Researcher: The target is a peptidase M10 serralysin C-terminal domain-containing protein from Nostocaceae, possibly just one domain of it: MLTGGNGVDIFIFEYVSDSLLPNFDVIKDLKIGVDNINAQRAVNAADVVQLGNINALAESQIQGLLNITTFVANKAAIFSLGTGANQQTFLALNDAINGFSASNDAIIEITGFNGNLAKLAIV

The starting minibinder is: GKGYVVDDDLTVRTSEDGNTATFSYDPRTRTLTQLSGDDDAPIDLAEVRRVADRALRIARRLREAAA

Co-folded model of the target and the binder:
């Protein structure tokens, strides 16, 4: 669980293995437009696709939503678990292969973010 | 996970399944001072220093892009 607190923060996921599905990190106070997320691959906000919802956090359900068409190599996606007040929001960072793999693609929970999701980028 | 957060005061924070540690980084001497966290937890200080230096490079890059 990561919290930035006040000020401008840089959240660093130097390797995809730093936040994989079995043991992913949670950013509790991400401030979109203020804070920065750094990973191996930069992704412009326009290339972070916003996708829909799944009802269980399992590789097969993520792969159904983040498939070879929607989850493009070297880019990122945002998806949700559940709906309403209990909805959790996730950022997925892809490797060089279209589609989602739990062993190769990073997952970071950003539930409770502030700001406009359409402006979220990876620097 | 093993993510890190670095603020603009060069405070480096990490949390690994509830083991939270906080460091202050002096880039002039490349020195870490642990401010909080369990001293018994196995924390790779070389990794923490490397992350802090990476954050400085990122901050410099972002500042230059905004100029």
């Amino acid at each position: 669980m990561l919290t930035g607190g006040n000020g401008v923060d840089i959240f660093i996921f130097e390797y995809v293995s730093d936040s994989l599905l079995p043991n992913f990190d949670v950013i509790k106070d991400l401030k979109i437009g203020v804070d920065n997320i750094n990973a191996q691959r930069a992704v412009n906000a326009a290339d972070v696709v916003q996708l829909g919802n799944i009802n269980a956090l399992a590789e097969s359900q993520i792969q159904g939503l983040l498939n070879i068409t929607t989850f493009v190599a070297n880019k990122a996606a945002i998806f949700s678990l559940g709906t309403g007040a209990n909805q959790q929001t996730f950022l997925a960072l892809n490797d060089a292969i279209n589609g989602f793999s739990a062993s190769n693609d990073a997952i970071i929970e950003i539930t409770g973010f502030n700001g406009n999701l359409a402006k979220l980028a990876i620097v | 996970g093993k993510g890190y957060v670095v603020d603009d005061d060069l405070t480096v924070r990490t949390s690994e399944d509830g083991n939270t540690a906080t460091f202050s980084y002096d880039p002039r001497t490349r020195t870490l001072t642990q401010l909080s966290g369990d001293d018994d937890a196995p924390i790779d200080l070389a990794e923490v220093r490397r992350v802090a230096d990476r954050a400085l490079r990122i901050a410099r890059r972002l500042r230059e892009a905004a100029a």

Modeller: All structures here are computed, and every binding verdict comes from assessing those models rather than from measurement.

Researcher: Does T20→V in the binder leave predicted binding unchanged?

Modeller: Yes, essentially unchanged. Neither threonine nor valine makes a lasting target contact from this loop, so the starting design remains the incumbent, our best so far.

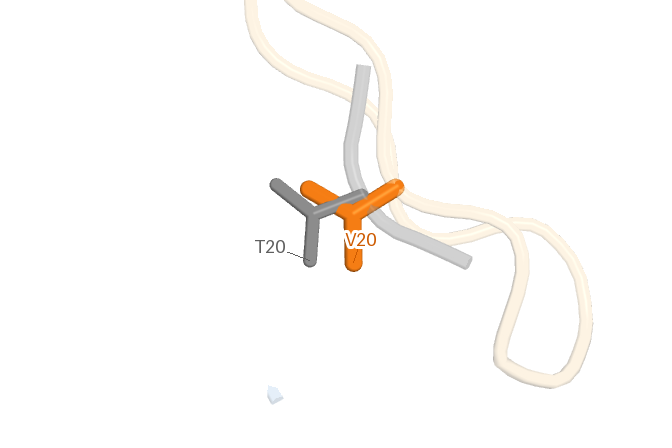
T20→V, with no target residue near enough to draw; close-ups show old side chains in gray, new ones in orange and target residues in blue. In every panel, a dashed line is a polar contact in that particular model; the text counts only contacts that most of the models share.

Researcher: Would ordering E47→R give me a better binder?

Modeller: Yes, a far better one by prediction, and it becomes the incumbent. The glutamate, on the binder's helix, had no stable contact, whereas arginine forms salt bridges with target E14 and D18. Positive charge probably suits this acidic patch. Binder R54 trades its bridge to E14 for packing on target I12, binder V51 now touches E14, and binder D17 hydrogen-bonds to target N23.

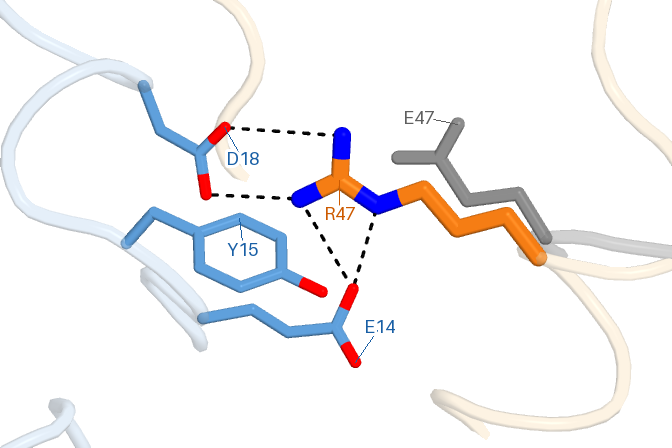
E47→R with target E14, Y15 and D18.

Researcher: Does R13→K favour binding or disfavour it?

Modeller: Neither, the models suggest. Arginine, on the binder's second strand, hydrogen-bonds to the backbone of target T3 and G4. Lysine keeps only T3, and binder L62 loses target V123, at no evident cost. The incumbent stays.

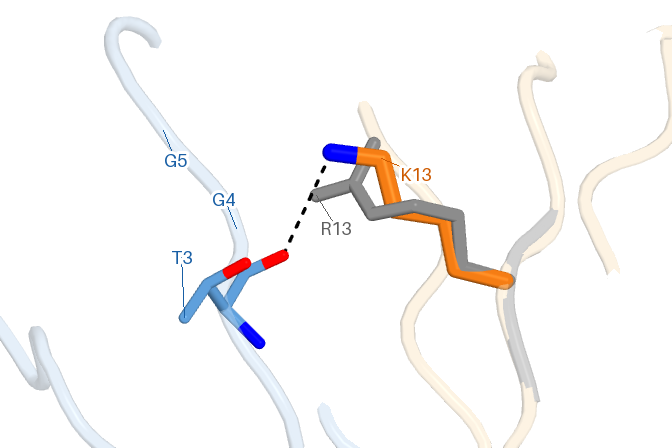
R13→K with target T3, G4 and G5.

Researcher: Can the R50→L variant out-bind the incumbent?

Modeller: No, it is predicted to fall short. Leucine cannot replace this helix arginine's salt bridge to target E14, and binder V51 also loses E14. Binder R54 resumes its bridge there, apparently without making up the loss.

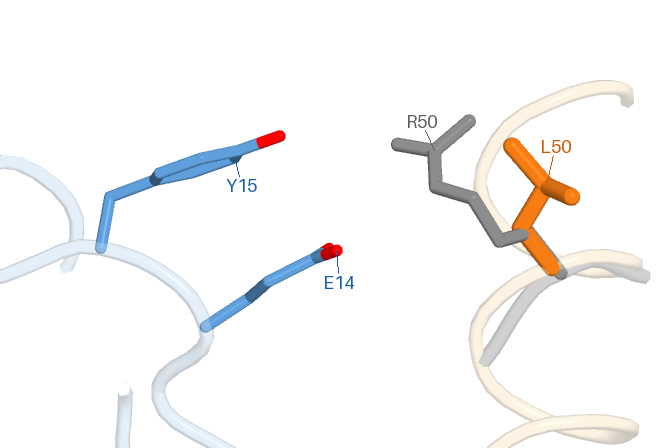
R50→L with target E14 and Y15.

Researcher: Does E16→V leave binding as it is?

Modeller: Yes, by prediction, so the incumbent stands. Neither side chain engages the target from this loop. The neighbouring binder D17 loses its hydrogen bond to target N23, which therefore looks dispensable.

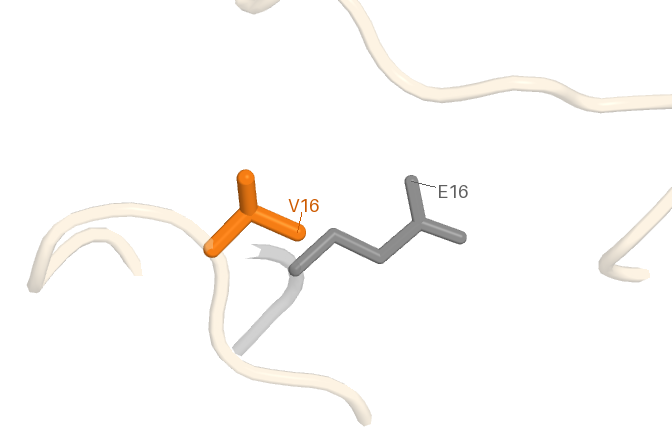
E16→V, with no target residue near enough to draw.

Researcher: Would R47→Q be a better binder to order?

Modeller: No, the expectation is a worse one. Glutamine is polar but uncharged, and it only grazes target E14 where arginine bridged E14 and D18. Binder V51 also slips off E14.

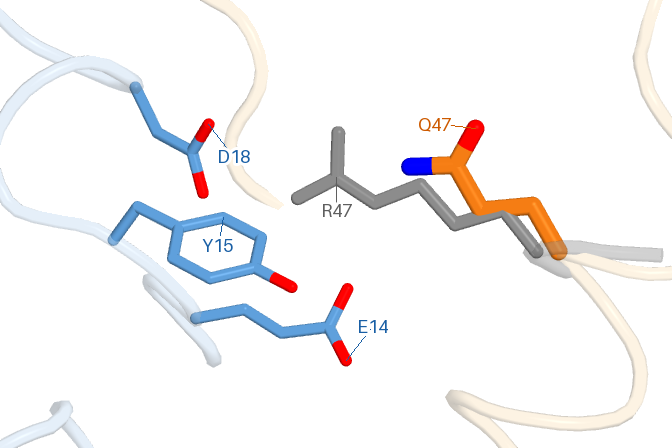
R47→Q with target E14, Y15 and D18.

Researcher: Do K2→L, D8→E and L62→V together favour binding?

Modeller: They disfavour it in the prediction. Binder L2 keeps lysine's contacts with target D18 and D25, without the charge. Binder E8 packs against target G7 and V8 and still hydrogen-bonds to V8's backbone, though no longer through its own backbone. On the helix, the shorter V62 loses target V123 and scarcely reaches N36. Any of these could be responsible.

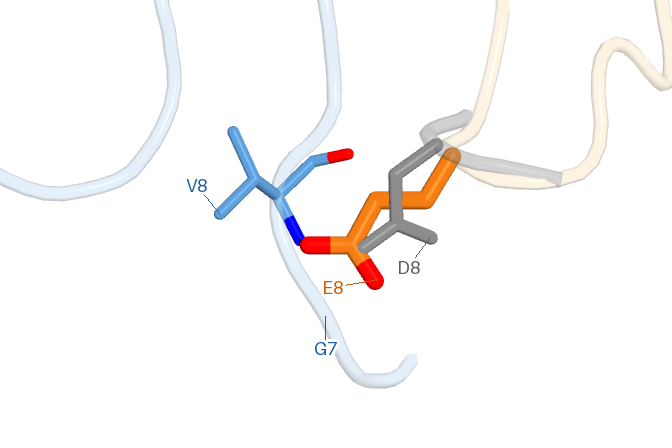
D8→E with target G7 and V8.

Researcher: Can R13→Q out-bind the incumbent?

Modeller: No, the models give a tie, so it is not kept. Like lysine, glutamine holds the backbone of target T3 and releases G4. Binder V5 gains target L2, while binder L62 loses target V123. Position 13 seems not to need a charge.

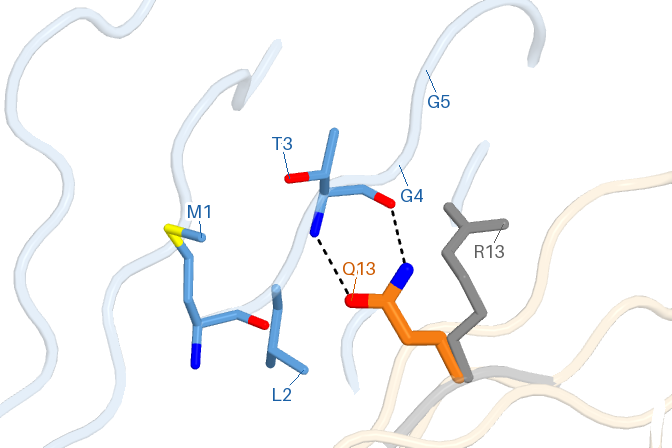
R13→Q with target M1, L2, T3, G4 and G5.

Researcher: Is binding unchanged by R47→S?

Modeller: No, predicted binding goes down. Serine is short and neutral, and the bridges to target E14 and D18 vanish with nothing in their place. That agrees with the glutamine result.

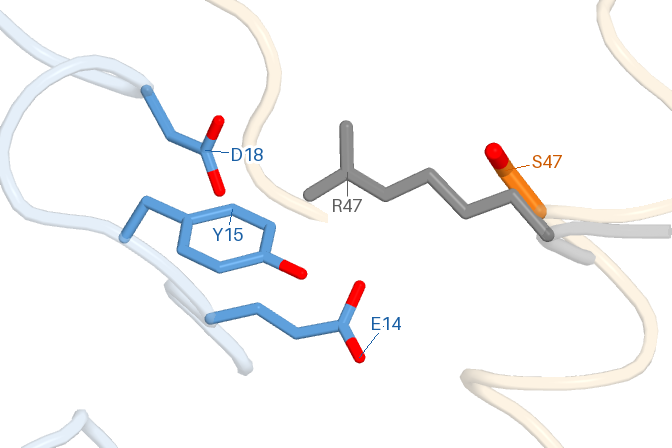
R47→S with target E14, Y15 and D18.

Researcher: Would ordering R13→K, N19→R and A67→Q together give me a better binder?

Modeller: Yes, a better predicted binder, and all three carry forward in the new incumbent. K13 again keeps the hydrogen bond to target T3 and drops G4. Binder loop positions 19 and 67 have no settled target contact before or after. R13→K alone was a tie, and the contacts don't explain the gain.

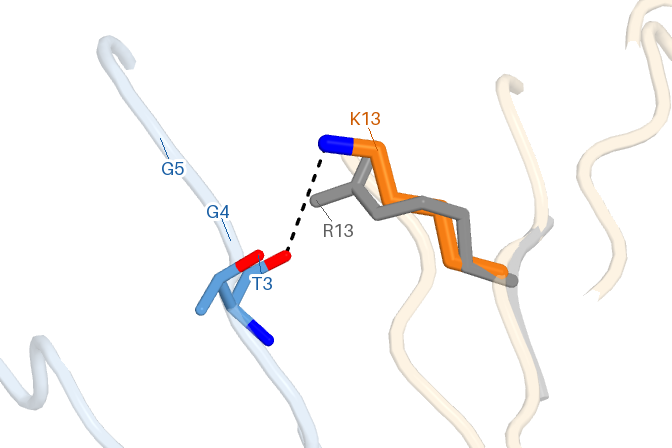
R13→K with target T3, G4 and G5.

Researcher: Does G3→A favour binding or disfavour it?

Modeller: It disfavours it, by prediction. Glycine, just before the binder's first strand, makes a backbone hydrogen bond to target D25. Alanine instead packs against target L2, F13 and D25. Binder V5 and S15 gain target L2, and binder R47 gains target Y15, but binder G1 loses its bond to D25 and V51 loses target E14. The extra packing may not repay those losses.

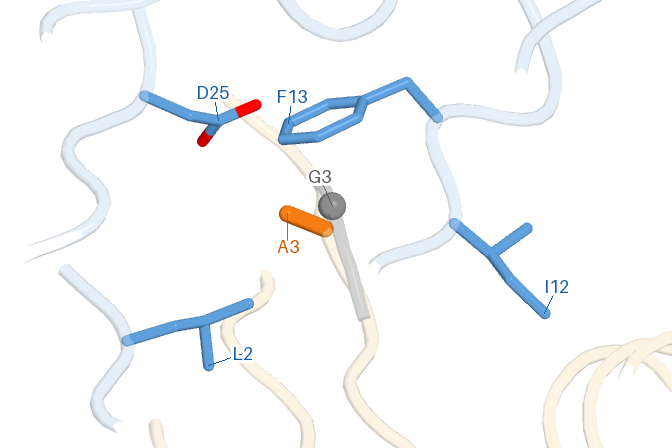
G3→A with target L2, I12, F13 and D25.

Researcher: Can a variant with K2→F, R47→K and I58→A out-bind the incumbent?

Modeller: No, it is predicted to fall far short. The models cannot place it reliably on the target, so its contacts are unknown. Previously, binder K2 held target D18 and D25, R47 bridged target E14 and D18, and I58 packed against target I10 and N38. With all three altered, I can't single out a cause.

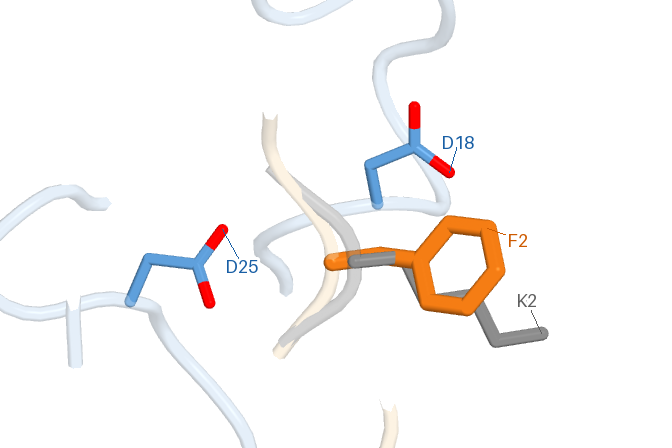
K2→F with target D18 and D25.

Researcher: Does R47→M leave binding unchanged?

Modeller: No, computed binding drops sharply. Methionine is long enough to rest against target E14 but cannot form salt bridges with E14 or D18, and binder V51 loses E14 too. Length without charge seems insufficient.

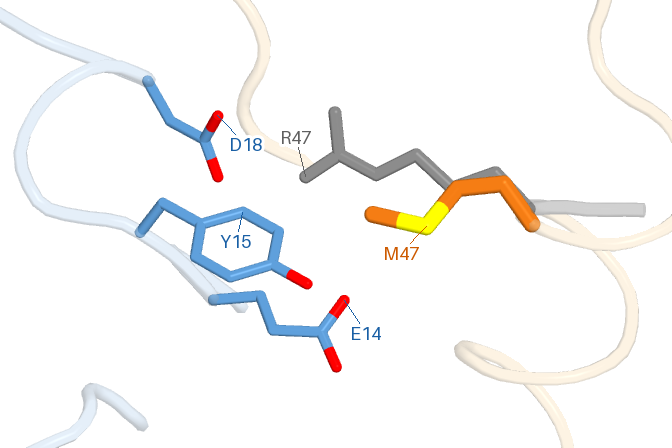
R47→M with target E14, Y15 and D18.

Researcher: Would I get a better binder by ordering G3→A, V5→A and Q34→H?

Modeller: No, an equivalent one in the models, so the incumbent stays. Binder A3 again packs against target L2, F13 and D25, and the bonds from binder positions 1 and 3 to D25 go. Binder A5 keeps target F11 but loses D9, and position 34 remains out of contact. The companion changes apparently offset the cost of G3→A, though the contacts don't show how.

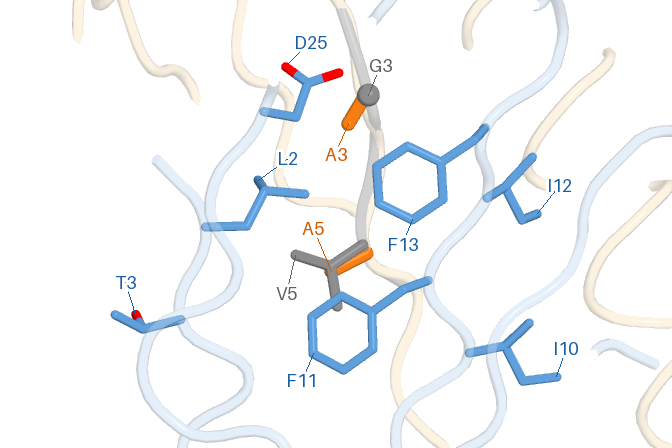
G3→A and V5→A with target L2, F11, F13 and D25.

Researcher: Does V5→A alone favour binding?

Modeller: It seems to make no predicted difference, and is not kept. On the binder's first strand, valine touches target D9 and F11, and alanine only F11, while binder D8 adds contacts with target V8. This strand pairs with target I10 and I12 through its backbone, which may be why a smaller side chain is tolerated.

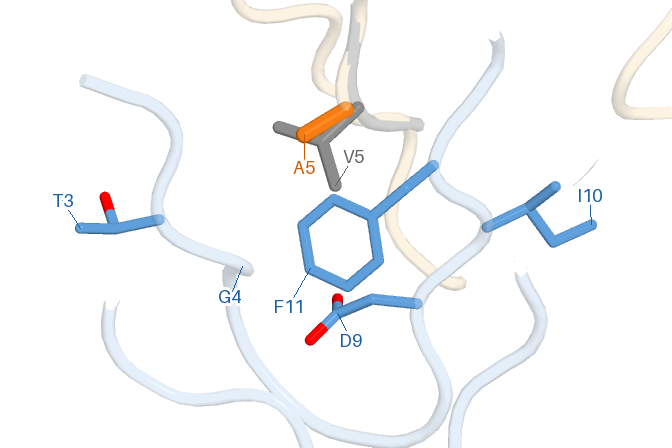
V5→A with target D9, I10 and F11.

Researcher: Can K2→R out-bind the incumbent?

Modeller: No, it ties in the prediction. Arginine keeps lysine's contacts with target D18 and D25, adding a salt bridge to D18 and a hydrogen bond to the backbone of target S17. Perhaps these add little because binder R47 already pairs with D18. Lysine stays.

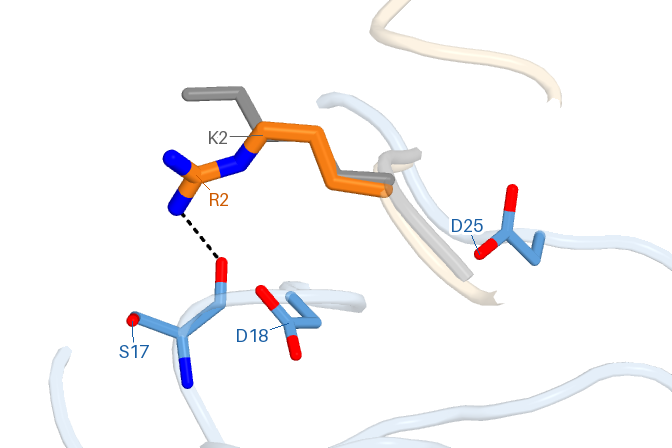
K2→R with target S17, D18 and D25.

Researcher: Do V5→A, D7→S and R57→D leave binding unchanged?

Modeller: Yes, about the same by prediction, so none is kept. Binder D7 sits near the like-charged target D9, whereas serine hydrogen-bonds to D9 and the backbone of target G4. Binder A5 retains only target F11, and helix position 57 makes no lasting contact either way. Removing the likely repulsion brings no net gain in this combination.

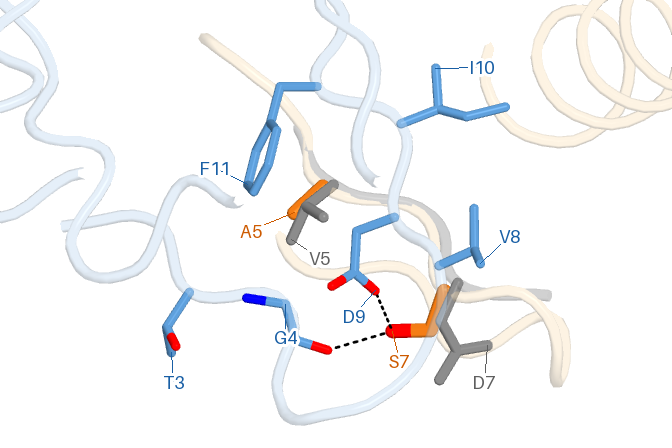
V5→A and D7→S with target G4, D9 and F11.

Researcher: Would ordering I58→L give me a better binder?

Modeller: No, the models expect an equivalent one. Leucine preserves isoleucine's packing against target I10 and N38 and also reaches V123. Either hydrophobic shape seems to fit this helix position, and isoleucine stays.

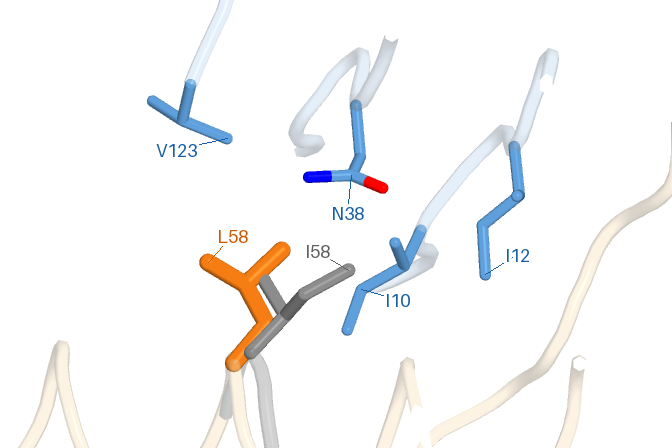
I58→L with target I10, I12, N38 and V123.

Researcher: Do K13→R, T14→V and Q34→R favour binding or disfavour it?

Modeller: They are predicted to disfavour it. Binder R13 only brushes target L2 and T3, losing lysine's hydrogen bond. Binder V14 loses threonine's faint touch on target L2, and position 34 stays uninvolved. Binder R47 gains target Y15, but binder G1 and G3 lose their bonds to target D25, and V51 loses target E14. Arginine at 13 matched lysine earlier, so the blame can't simply go there.

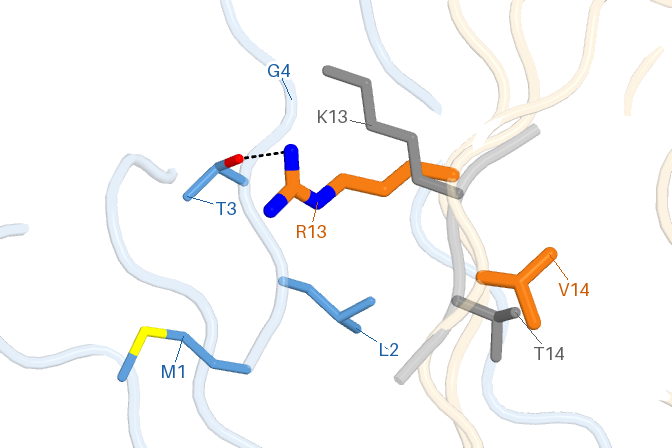
K13→R and T14→V with target M1, L2, T3 and G4.

Researcher: Which design is best overall?

Modeller: The incumbent carrying R13→K, N19→R, E47→R and A67→Q, with a confidently modelled interface and far better predicted binding than the start: GKGYVVDDDLTVKTSEDGRTATFSYDPRTRTLTQLSGDDDAPIDLARVRRVADRALRIARRLREAAQ

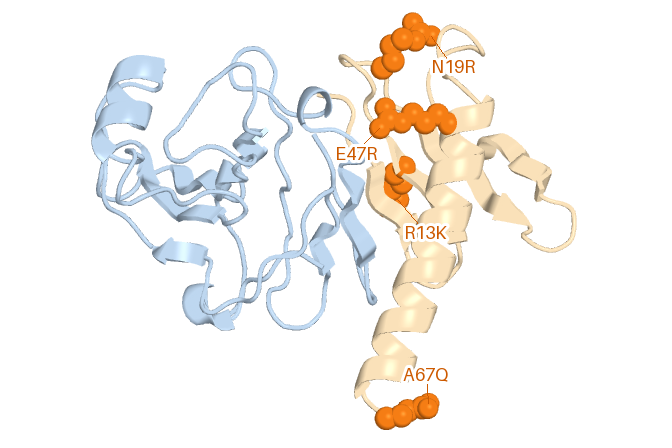
The final complex, with the target pale blue, the binder pale orange and side chains that differ from the start as orange spheres.

Researcher: What does this target want from a binder?

Modeller: Above all, the predictions favour positive charge facing target E14 and D18, supplied by arginines at binder 47 and 50. Glutamate, glutamine, serine and methionine at 47 all do worse, as does leucine at 50.

The models also hold the binder by its backbone, with residues 1 to 3 against target D18, N23 and D25, and residues 4, 6 and 8 pairing with target I12, I10 and V8. Glycine is the safer choice at binder 3. Lysine or arginine serves at 2, valine or alanine at 5, and arginine, lysine or glutamine at 13.

On the helix, binder V51, I58 and L62 cover target I12, I10 and N36, and leucine also suits 58. Shrinking 58 or 62 appears only in losing combinations, so avoiding it is a precaution. The firmer warning from the predictions is against giving up the salt bridges at 47 and 50.